# Nanobody variants against a rosid beta-galactosidase

Target, beta-galactosidase from rosids (possibly a single domain): MSQSPEVRLSCEHGWHIAAINFASFGTPEGKCGTFTPGNCHADMLTIVKKACIGQDGCSIPISAAKLGDPCPGVVKRFVVEALCSE

Starting nanobody, numbered sequentially along the chain: QVQLQESGGGLVQAGGSLRLSCAASGTDFSLADLGWYRQAPGKERELVASISRGGSINYADSVKGRFTISRDNAKNTVYLQMNSLKPEDTAVYYCAVILSSSGPVKILEVYWGQGTQVTVSS

Structure prediction before any mutation:
């Protein structure tokens, strides 16, 4: 657990994570407000919401995403789009 | 598009040294947190070392005192100097680039390279 790969998502001081608009491990496409899954998509939305909603910041366990590799042999990235609110 | 290329892996005897490099294109490293991860067969990928855009460094306990992470923002390159290598260091080593936006909509992006194999023989 403590040695598992994690990445940190945080809001600015005084703000909390109010929503997760997009979360994917794979080959997502687009930019802020327009992210879509590409040909390779492990849906991370539930995992990220559970870890992060209502928090100032959270650590996201990437290892859980690796259990289901959506496209072996393809270089992948992780993308989260979140809304911070006062 | 961010692209990452790791290099410097190979076969080395226990007690030996290797220096890994990761060159990036499509991003400005001065705005990024950087890291090295490794994954041994049958194991989860684990963080080995990280260096923030502000220069804060962290190491996994298993590599402290033996490995050194550094960055050269002018070359968009991150390094891992690995000394006193042990057979348990055998793994594929991945560099990672972590980008976060500011403001009320947060975009967190983690990019990974394809990895470079490090094999430490006893």
């Amino acid at each position: 657990m403590s040695q598992s790969p994690e990445v940190r998502l945080s809001c600015e001081h005084g703000w909390h994570i109010a929503a997760i608009n997009f979360a994917s491990f794979g080959t997502p496409e687009g930019k802020c407000g327009t992210f879509t899954p590409g040909n390779c998509h492990a849906d991370m939305l539930t995992i990220v919401k559970k870890a992060c909603i209502g928090q100032d910041g959270c650590s996201i366990p990437i290892s859980a995403a690796k259990l289901g590799d959506p496209c072996p042999g393809v270089v992948k990235r992780f993308v989260v789009e979140a809304l911070c609110s006062e | 598009q961010v692209q990452l290329q790791e290099s410097g892996g190979g076969l080395v005897q226990a007690g030996g040294s290797l220096r890994l490099s990761c060159a990036a294109s499509g991003t400005d490293f001065s705005l990024a947190d950087l890291g090295w991860y490794r994954q041994a067969p049958g194991k989860e990928r684990e963080l080995v070392a990280s260096i923030s855009r502000g220069g804060s460094i962290n190491y996994a306990d298993s590599v402290k005192g033996r490995f050194t992470i550094s960055r050269d923002n002018a070359k968009n390159t991150v390094y891992l100097q690995m000394n006193s290598l042990k057979p348990e260091d055998t793994a594929v080593y991945y560099c990672a680039v972590i980008l976060s936006s500011s403001g009320p909509v947060k975009i967190l992006e983690v990019y990974w390279g394809q990895g470079t194999q490090v094999t430490v023989s006893s």

Every structure and binding outcome here is a computed prediction, with no affinity measurement behind it.

## CDR3 along the target's strands

The first variant, p.Ser102Asp/p.Val105Ile/p.Leu108Phe, comes out behind the starting design in the prediction. In the binder's CDR3, Ile105 keeps valine's contacts, and Phe108 adds the target's Arg8 to leucine's Val7 and Leu9. Binder Gly103 loses its hydrogen bond to target Glu12, which Asp102 may repel, though no mutation is isolated.

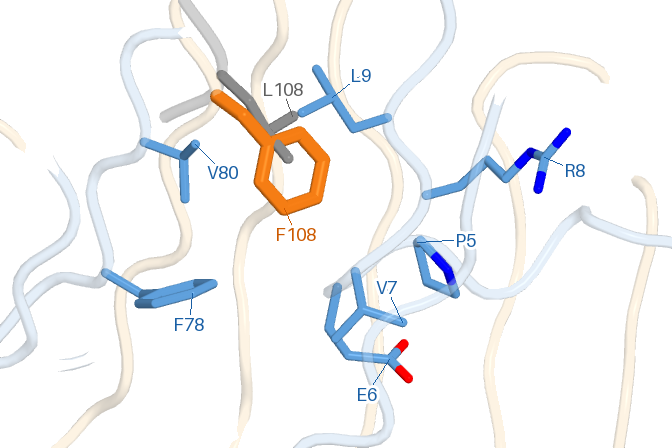
Position 108 in p.Leu108Phe near target Val7, Arg8 and Leu9, with the old side chain gray, the new orange and the target blue. Each close-up shows one of several predicted models, with close polar atoms joined by dashes; the text counts only contacts that most of the models share.

The p.Lys106Arg/p.Leu108Asn/p.Tyr111Leu variant is predicted to be severely damaging, and cannot be placed reliably on the target. Polar asparagine plausibly suits the target's Val7 and Leu9 poorly, while leucine cannot reproduce the tyrosine's hydrogen bond to target Arg77.

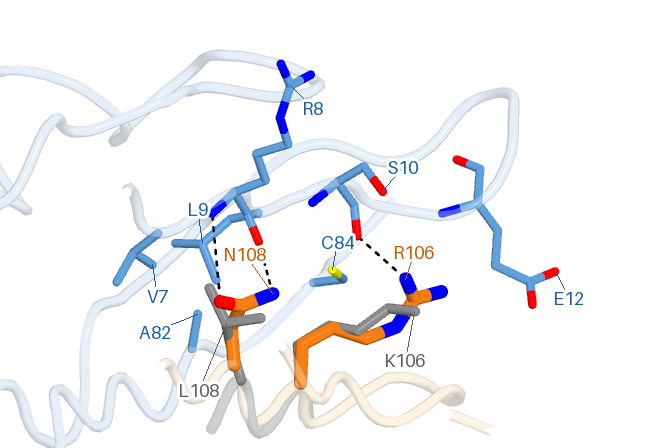
The p.Lys106Arg/p.Leu108Asn sites with target Val7, Leu9 and Glu12.

With p.Ile107Thr/p.Leu108Asn/p.Tyr111Arg, the binder underperforms badly in silico, again with an uncertain binding mode. Asn108 recurs and Tyr111 is again missing, so either could be responsible. Arginine would also bring a like charge toward the target's Arg77.

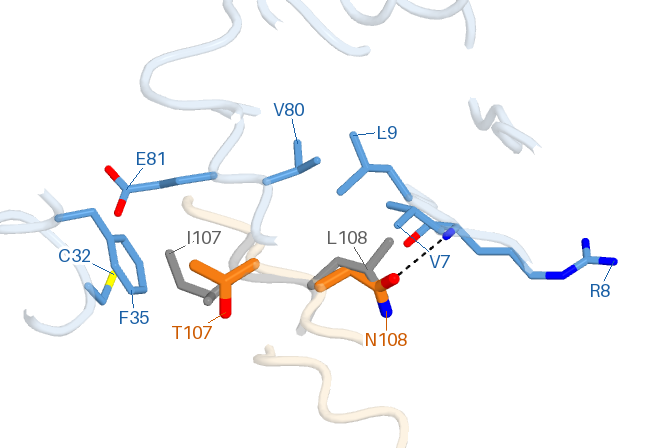
The p.Ile107Thr/p.Leu108Asn sites with target Leu9, Cys32 and Phe35.

The combination p.Ser100Thr/p.Ser102Thr/p.Ile107Thr comes out ahead in the prediction and becomes the incumbent. Thr107, branched like isoleucine, still rests against the target's Cys32, Phe35 and Glu81. Thr100 has no lasting contact and Thr102 only grazes target Glu12. The gain may be indirect: binder Lys106 now forms a salt bridge with Glu12, and binder Glu109 meets target Val79.

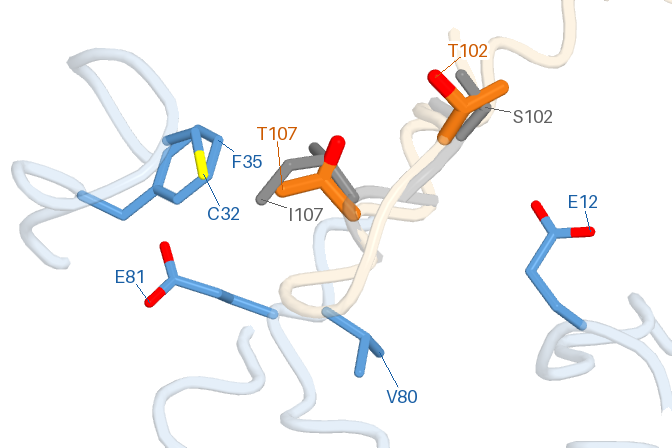
The p.Ser102Thr/p.Ile107Thr sites with target Glu12, Cys32 and Phe35.

## The face around target Cys32

The p.Lys106Arg/p.Thr107Lys/p.Glu109Val variant falls far behind the incumbent in the prediction. Arg106 keeps lysine's contacts and adds a hydrogen bond to the target's Ser10 backbone, and Val109 still meets target Val79. Lys107, however, gives up target Cys32 and Glu81, and binder Val105 also leaves Cys32, making position 107 the likeliest cause.

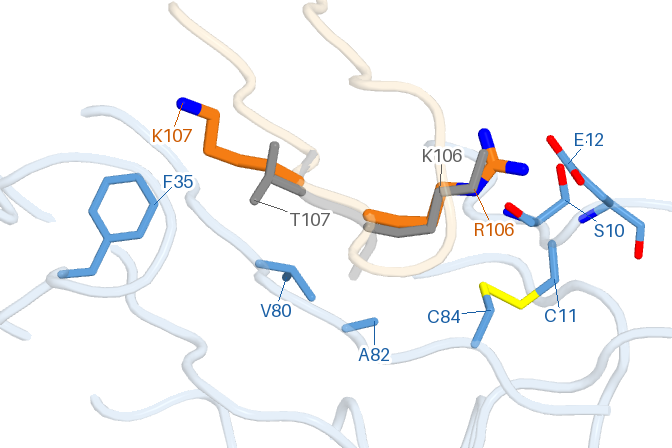
The p.Lys106Arg/p.Thr107Lys sites with target Ser10, Glu12 and Phe35.

Next, p.Tyr59His/p.Gly103Phe/p.Val105Tyr is predicted to be tolerated, leaving the incumbent in place. Tyr105 extends valine's contacts to the target's Gly33 and Leu83, while Phe103 and CDR2's His59 only brush the target. Binder Pro104 loses target Trp15 and its backbone bond to Cys84, perhaps cancelling any benefit.

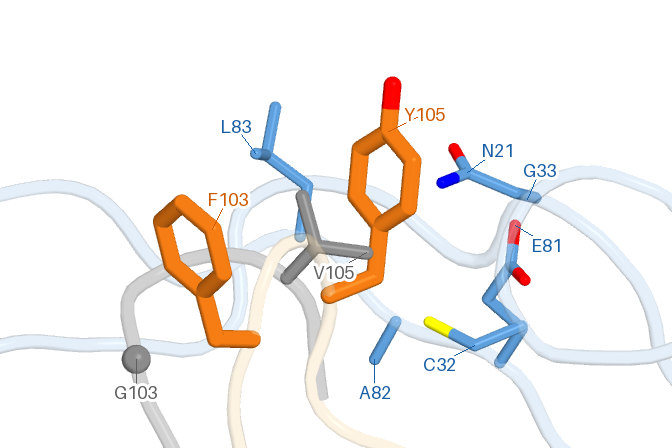
The p.Gly103Phe/p.Val105Tyr sites with target Cys32, Gly33 and Leu83.

In silico, p.Lys106Arg/p.Thr107Glu/p.Val110Ile draws level with the incumbent and is not kept. Glu107 retains the target's Cys32 and Phe35 and hydrogen-bonds to the Cys32 backbone, which may offset its closeness to negatively charged Glu81. Ile110 adds target Ile62, and Arg106 again reaches target Ser10, so this arginine is not necessarily harmful.

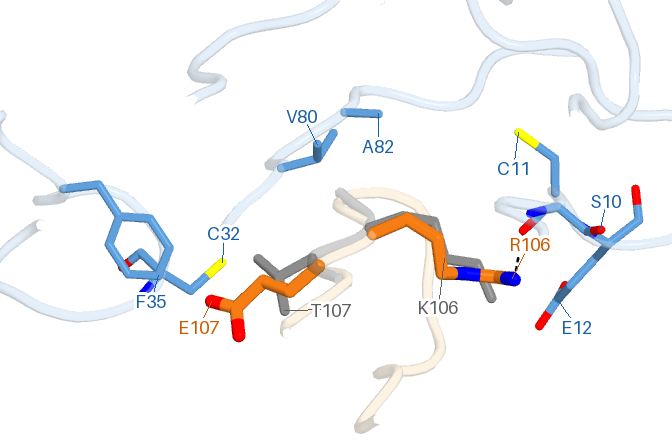
The p.Lys106Arg/p.Thr107Glu sites with target Ser10, Cys32 and Phe35.

On its own, p.Thr107Arg is predicted to be highly damaging. Like lysine, arginine keeps only the target's Phe35, and binder Val105 again loses target Cys32. Acidic Glu81 might seem to invite a positive charge, but long basic side chains apparently cannot settle here.

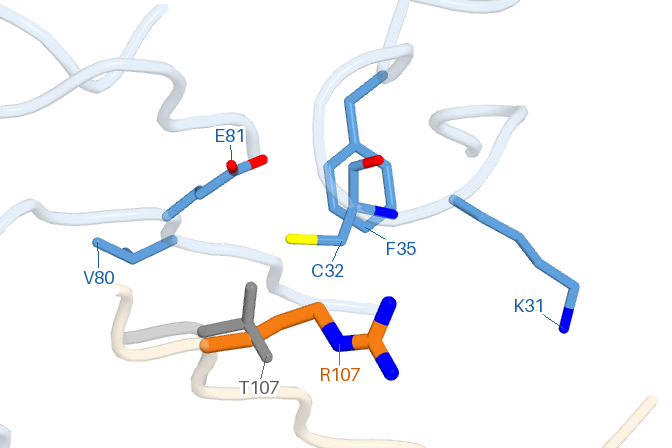
The p.Thr107Arg site with target Cys32, Phe35 and Glu81.

The single mutation p.Ser101Arg makes little difference in the prediction, so the incumbent stays. Arginine reaches the target's Cys32 where serine had no stable partner. Possibly balancing that, binder Pro104 loses target Trp15 and framework Trp112 loses target Arg77.

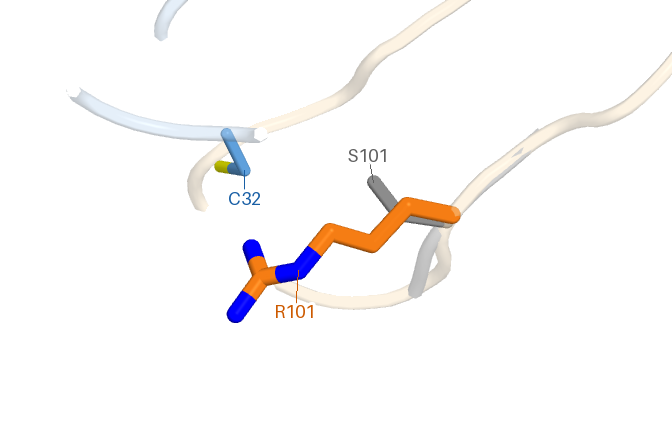
The p.Ser101Arg site with target Cys32.

## The CDR3 tip and neighbouring loops

The p.Ala32Ser/p.Gly54Tyr/p.Lys106Ala variant outperforms the incumbent in silico and replaces it. Ala106 sheds the salt bridge to the target's Glu12 and the packing against Cys11 and Cys84, keeping only the backbone bond to Ala82. Ser32 in CDR1 and Tyr54 in CDR2 make no persistent contact. New framework hydrogen bonds, from Asp61 to target Gln3 and Trp112 to target Lys76, may compensate. The salt bridge appears dispensable.

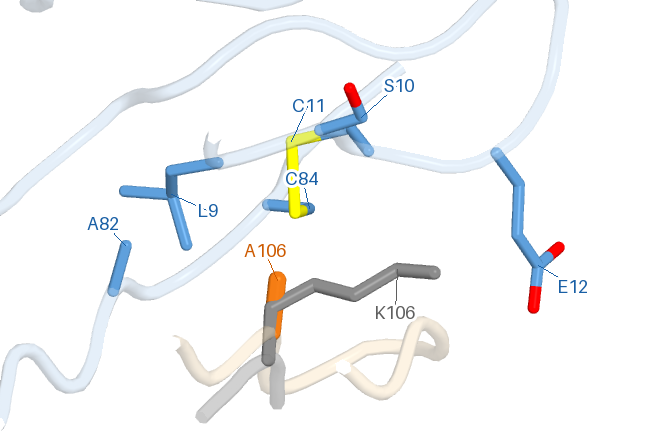
The p.Lys106Ala site with target Glu12, Ala82 and Cys84.

Adding p.Asp28Ile/p.Leu34Pro/p.Ser101Arg is predicted to be advantageous, and all three are carried forward. Arg101 again lies against the target's Cys32, and binder Val110 picks up target Val7 and Ile62. Neither CDR1 position holds a contact. Since Arg101 alone was neutral earlier, altered loop shape may contribute, but the contacts cannot assign credit.

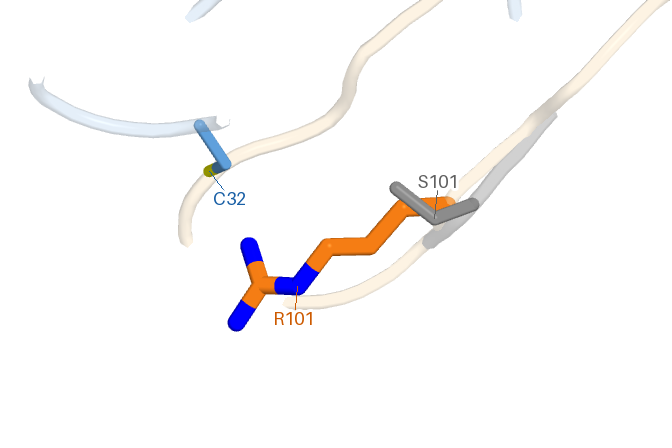
The p.Ser101Arg site beside target Cys32.

The prediction puts p.Thr102Asn/p.Val105Ala/p.Thr107Val behind the incumbent. Val107 preserves threonine's contacts, and Asn102 settles against the target's Glu12. Ala105 loses valine's packing on target Glu81 and only skims Cys32, suggesting that a methyl group is too small here. Binder Glu109 also loses target Phe35.

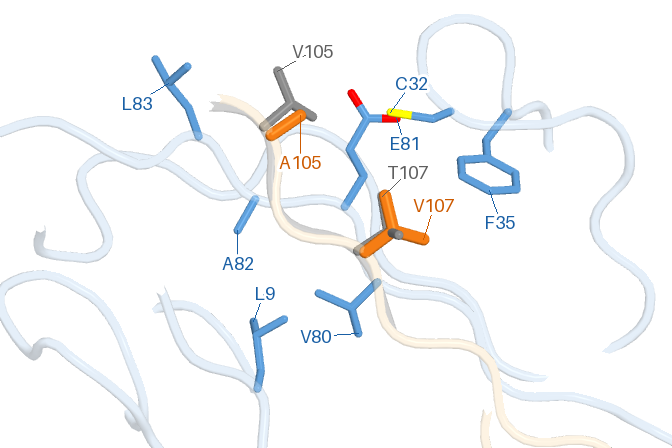
The p.Val105Ala/p.Thr107Val sites with target Cys32, Phe35 and Glu81.

## The middle of the paired strands

The p.Val105Trp/p.Leu108Ser/p.Glu109Phe variant underperforms heavily in silico, yielding no dependable complex. As in both Asn108 variants, a polar residue replaces the leucine that covered the target's Val7 and Leu9. The bulky rings on either side could also interfere.

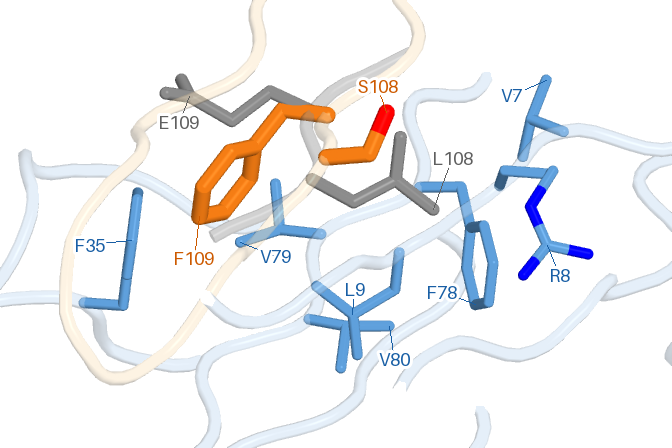
The p.Leu108Ser/p.Glu109Phe sites, laid onto the incumbent's pose, with target Val7, Leu9 and Val79.

Making p.Pro104Val/p.Thr107Ile/p.Leu108Val is predicted to be damaging. Val104 gains the target's Trp15, and positions 107 and 108 keep their partners, although binder Arg101 leaves target Cys32. The contacts explain little; the shorter Val108 may fill its space less well, or the loop may miss proline's rigidity.

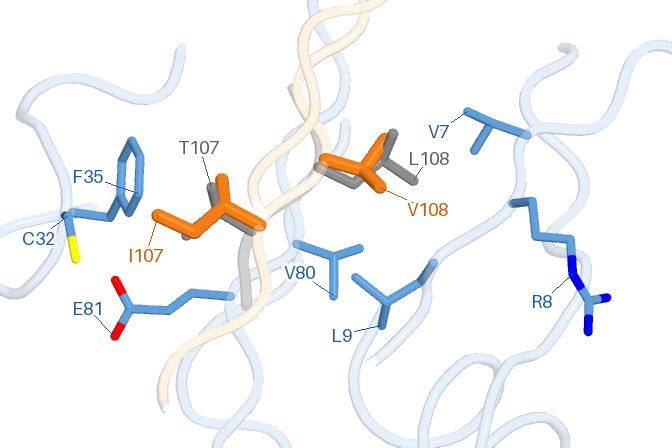
The p.Thr107Ile/p.Leu108Val sites with target Val7, Leu9 and Phe35.

The charge reversal p.Glu109Arg comes out behind in the prediction. Arginine lies against the target's Phe35 and Val79 just as glutamate does, but framework Glu44 loses its salt bridge to target Lys66, and binder Arg101 loses target Cys32. Charge may matter, since Glu109 paired with target Arg77 in the starting design.

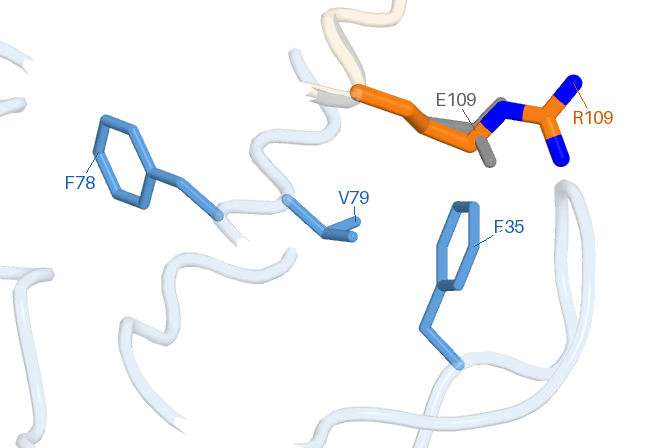
The p.Glu109Arg site with target Phe35, Phe78 and Val79.

For p.Thr102Asn/p.Val105Trp/p.Glu109Leu, the predicted damage is large. Asn102 gains a backbone bond to the target's Glu12, and Leu109 keeps glutamate's partners. Trp105 trades target Cys32 for Asn21 and Leu83, while binder Arg101 and Thr107 also lose Cys32. Tryptophan may be oversized here, though it is never tested alone.

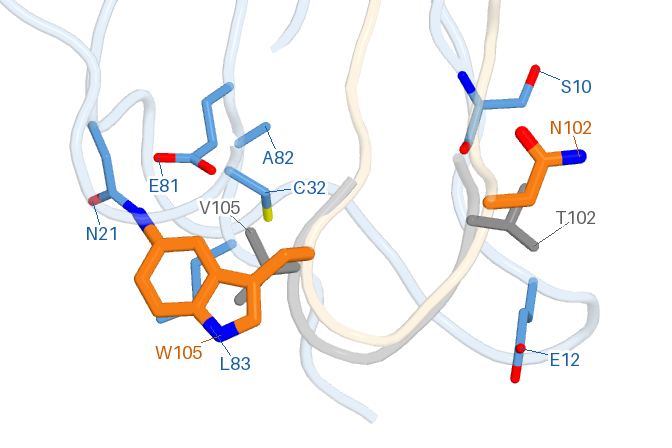
The p.Thr102Asn/p.Val105Trp sites with target Glu12, Asn21 and Cys32.

By itself, p.Leu108Phe outperforms in silico and becomes the incumbent. The ring keeps the target's Val7 and Leu9 and reaches Ile60, Phe78 and Val80, apparently filling a hydrophobic hollow that leucine only partly occupies. Binder Trp112 gains hydrogen bonds to the backbone of target Ile62 and Lys76. In the first variant, Phe108 lacked this deeper packing, perhaps because of its companion mutations or the earlier background.

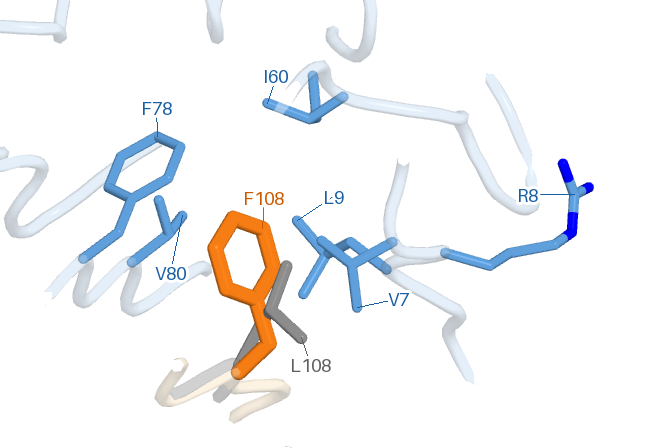
The p.Leu108Phe site with target Val7, Leu9, Ile60, Phe78 and Val80.

The p.Gly103Glu/p.Thr107Ser/p.Val110Ile variant comes out far behind in the prediction. Glu103 presses a like charge against the target's Glu12, Ser107 only grazes target Cys32 and Glu81, and Ile110 exchanges target Ile62 for Phe78. The binder's Pro104 backbone bond and Glu44 salt bridge both disappear. Ile110 appeared in a tolerated variant, so the other mutations are likelier causes.

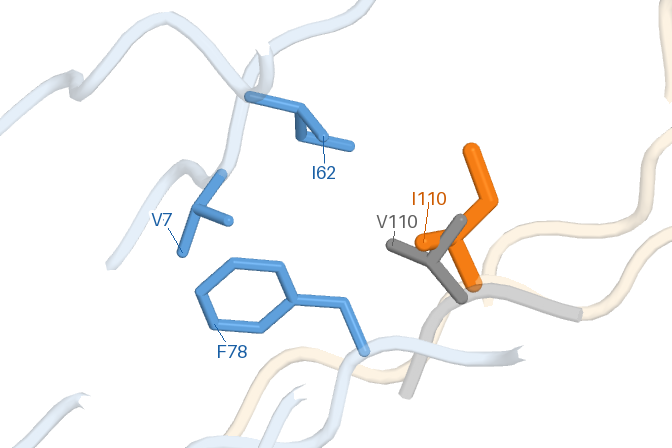
The p.Val110Ile site with target Val7, Ile62 and Phe78.

## The whole interface

The best design is the p.Leu108Phe incumbent, which comes out far ahead of the start in the prediction and has a confidently modelled interface. It carries p.Asp28Ile/p.Ala32Ser/p.Leu34Pro/p.Gly54Tyr/p.Ser100Thr/p.Ser101Arg/p.Ser102Thr/p.Lys106Ala/p.Ile107Thr/p.Leu108Phe.

Final sequence: QVQLQESGGGLVQAGGSLRLSCAASGTIFSLSDPGWYRQAPGKERELVASISRYGSINYADSVKGRFTISRDNAKNTVYLQMNSLKPEDTAVYYCAVILTRTGPVATFEVYWGQGTQVTVSS

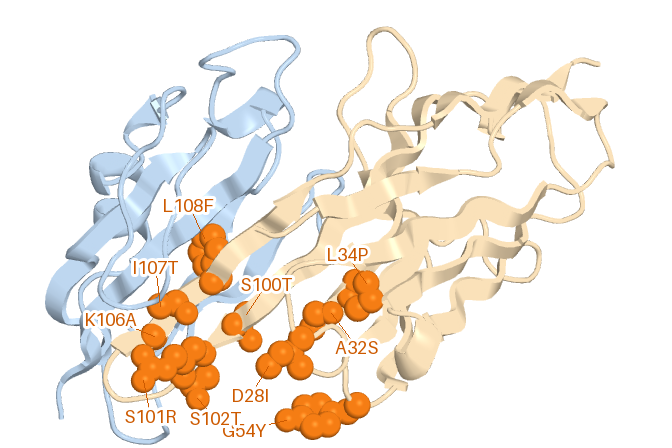
The final complex, target pale blue and binder pale orange, with side chains that differ from the start as orange spheres.

The predictions favor a binder that runs alongside the target's strand, with positions 104, 106, 108, 110 and 112 bonding backbone to backbone with target Cys84, Ala82, Val80, Phe78 and Lys76. Binder position 108 needs a large hydrophobic side chain, with phenylalanine the best tried, while alanine suffices at 106. Compact, branched Val105 and Thr107 suit the target's Cys32 and Glu81, with Arg101 alongside. Glu109, Val110, Tyr111, Trp112 and the Glu44 salt bridge to target Lys66 complete the favored arrangement.

The clearest changes to avoid in the binder are long basic residues at 107 and arginine at 109. On evidence from combined mutations only, the predictions also disfavor polar residues at 108, alanine or tryptophan at 105, serine at 107, and acidic residues at 102 or 103 near the target's Glu12.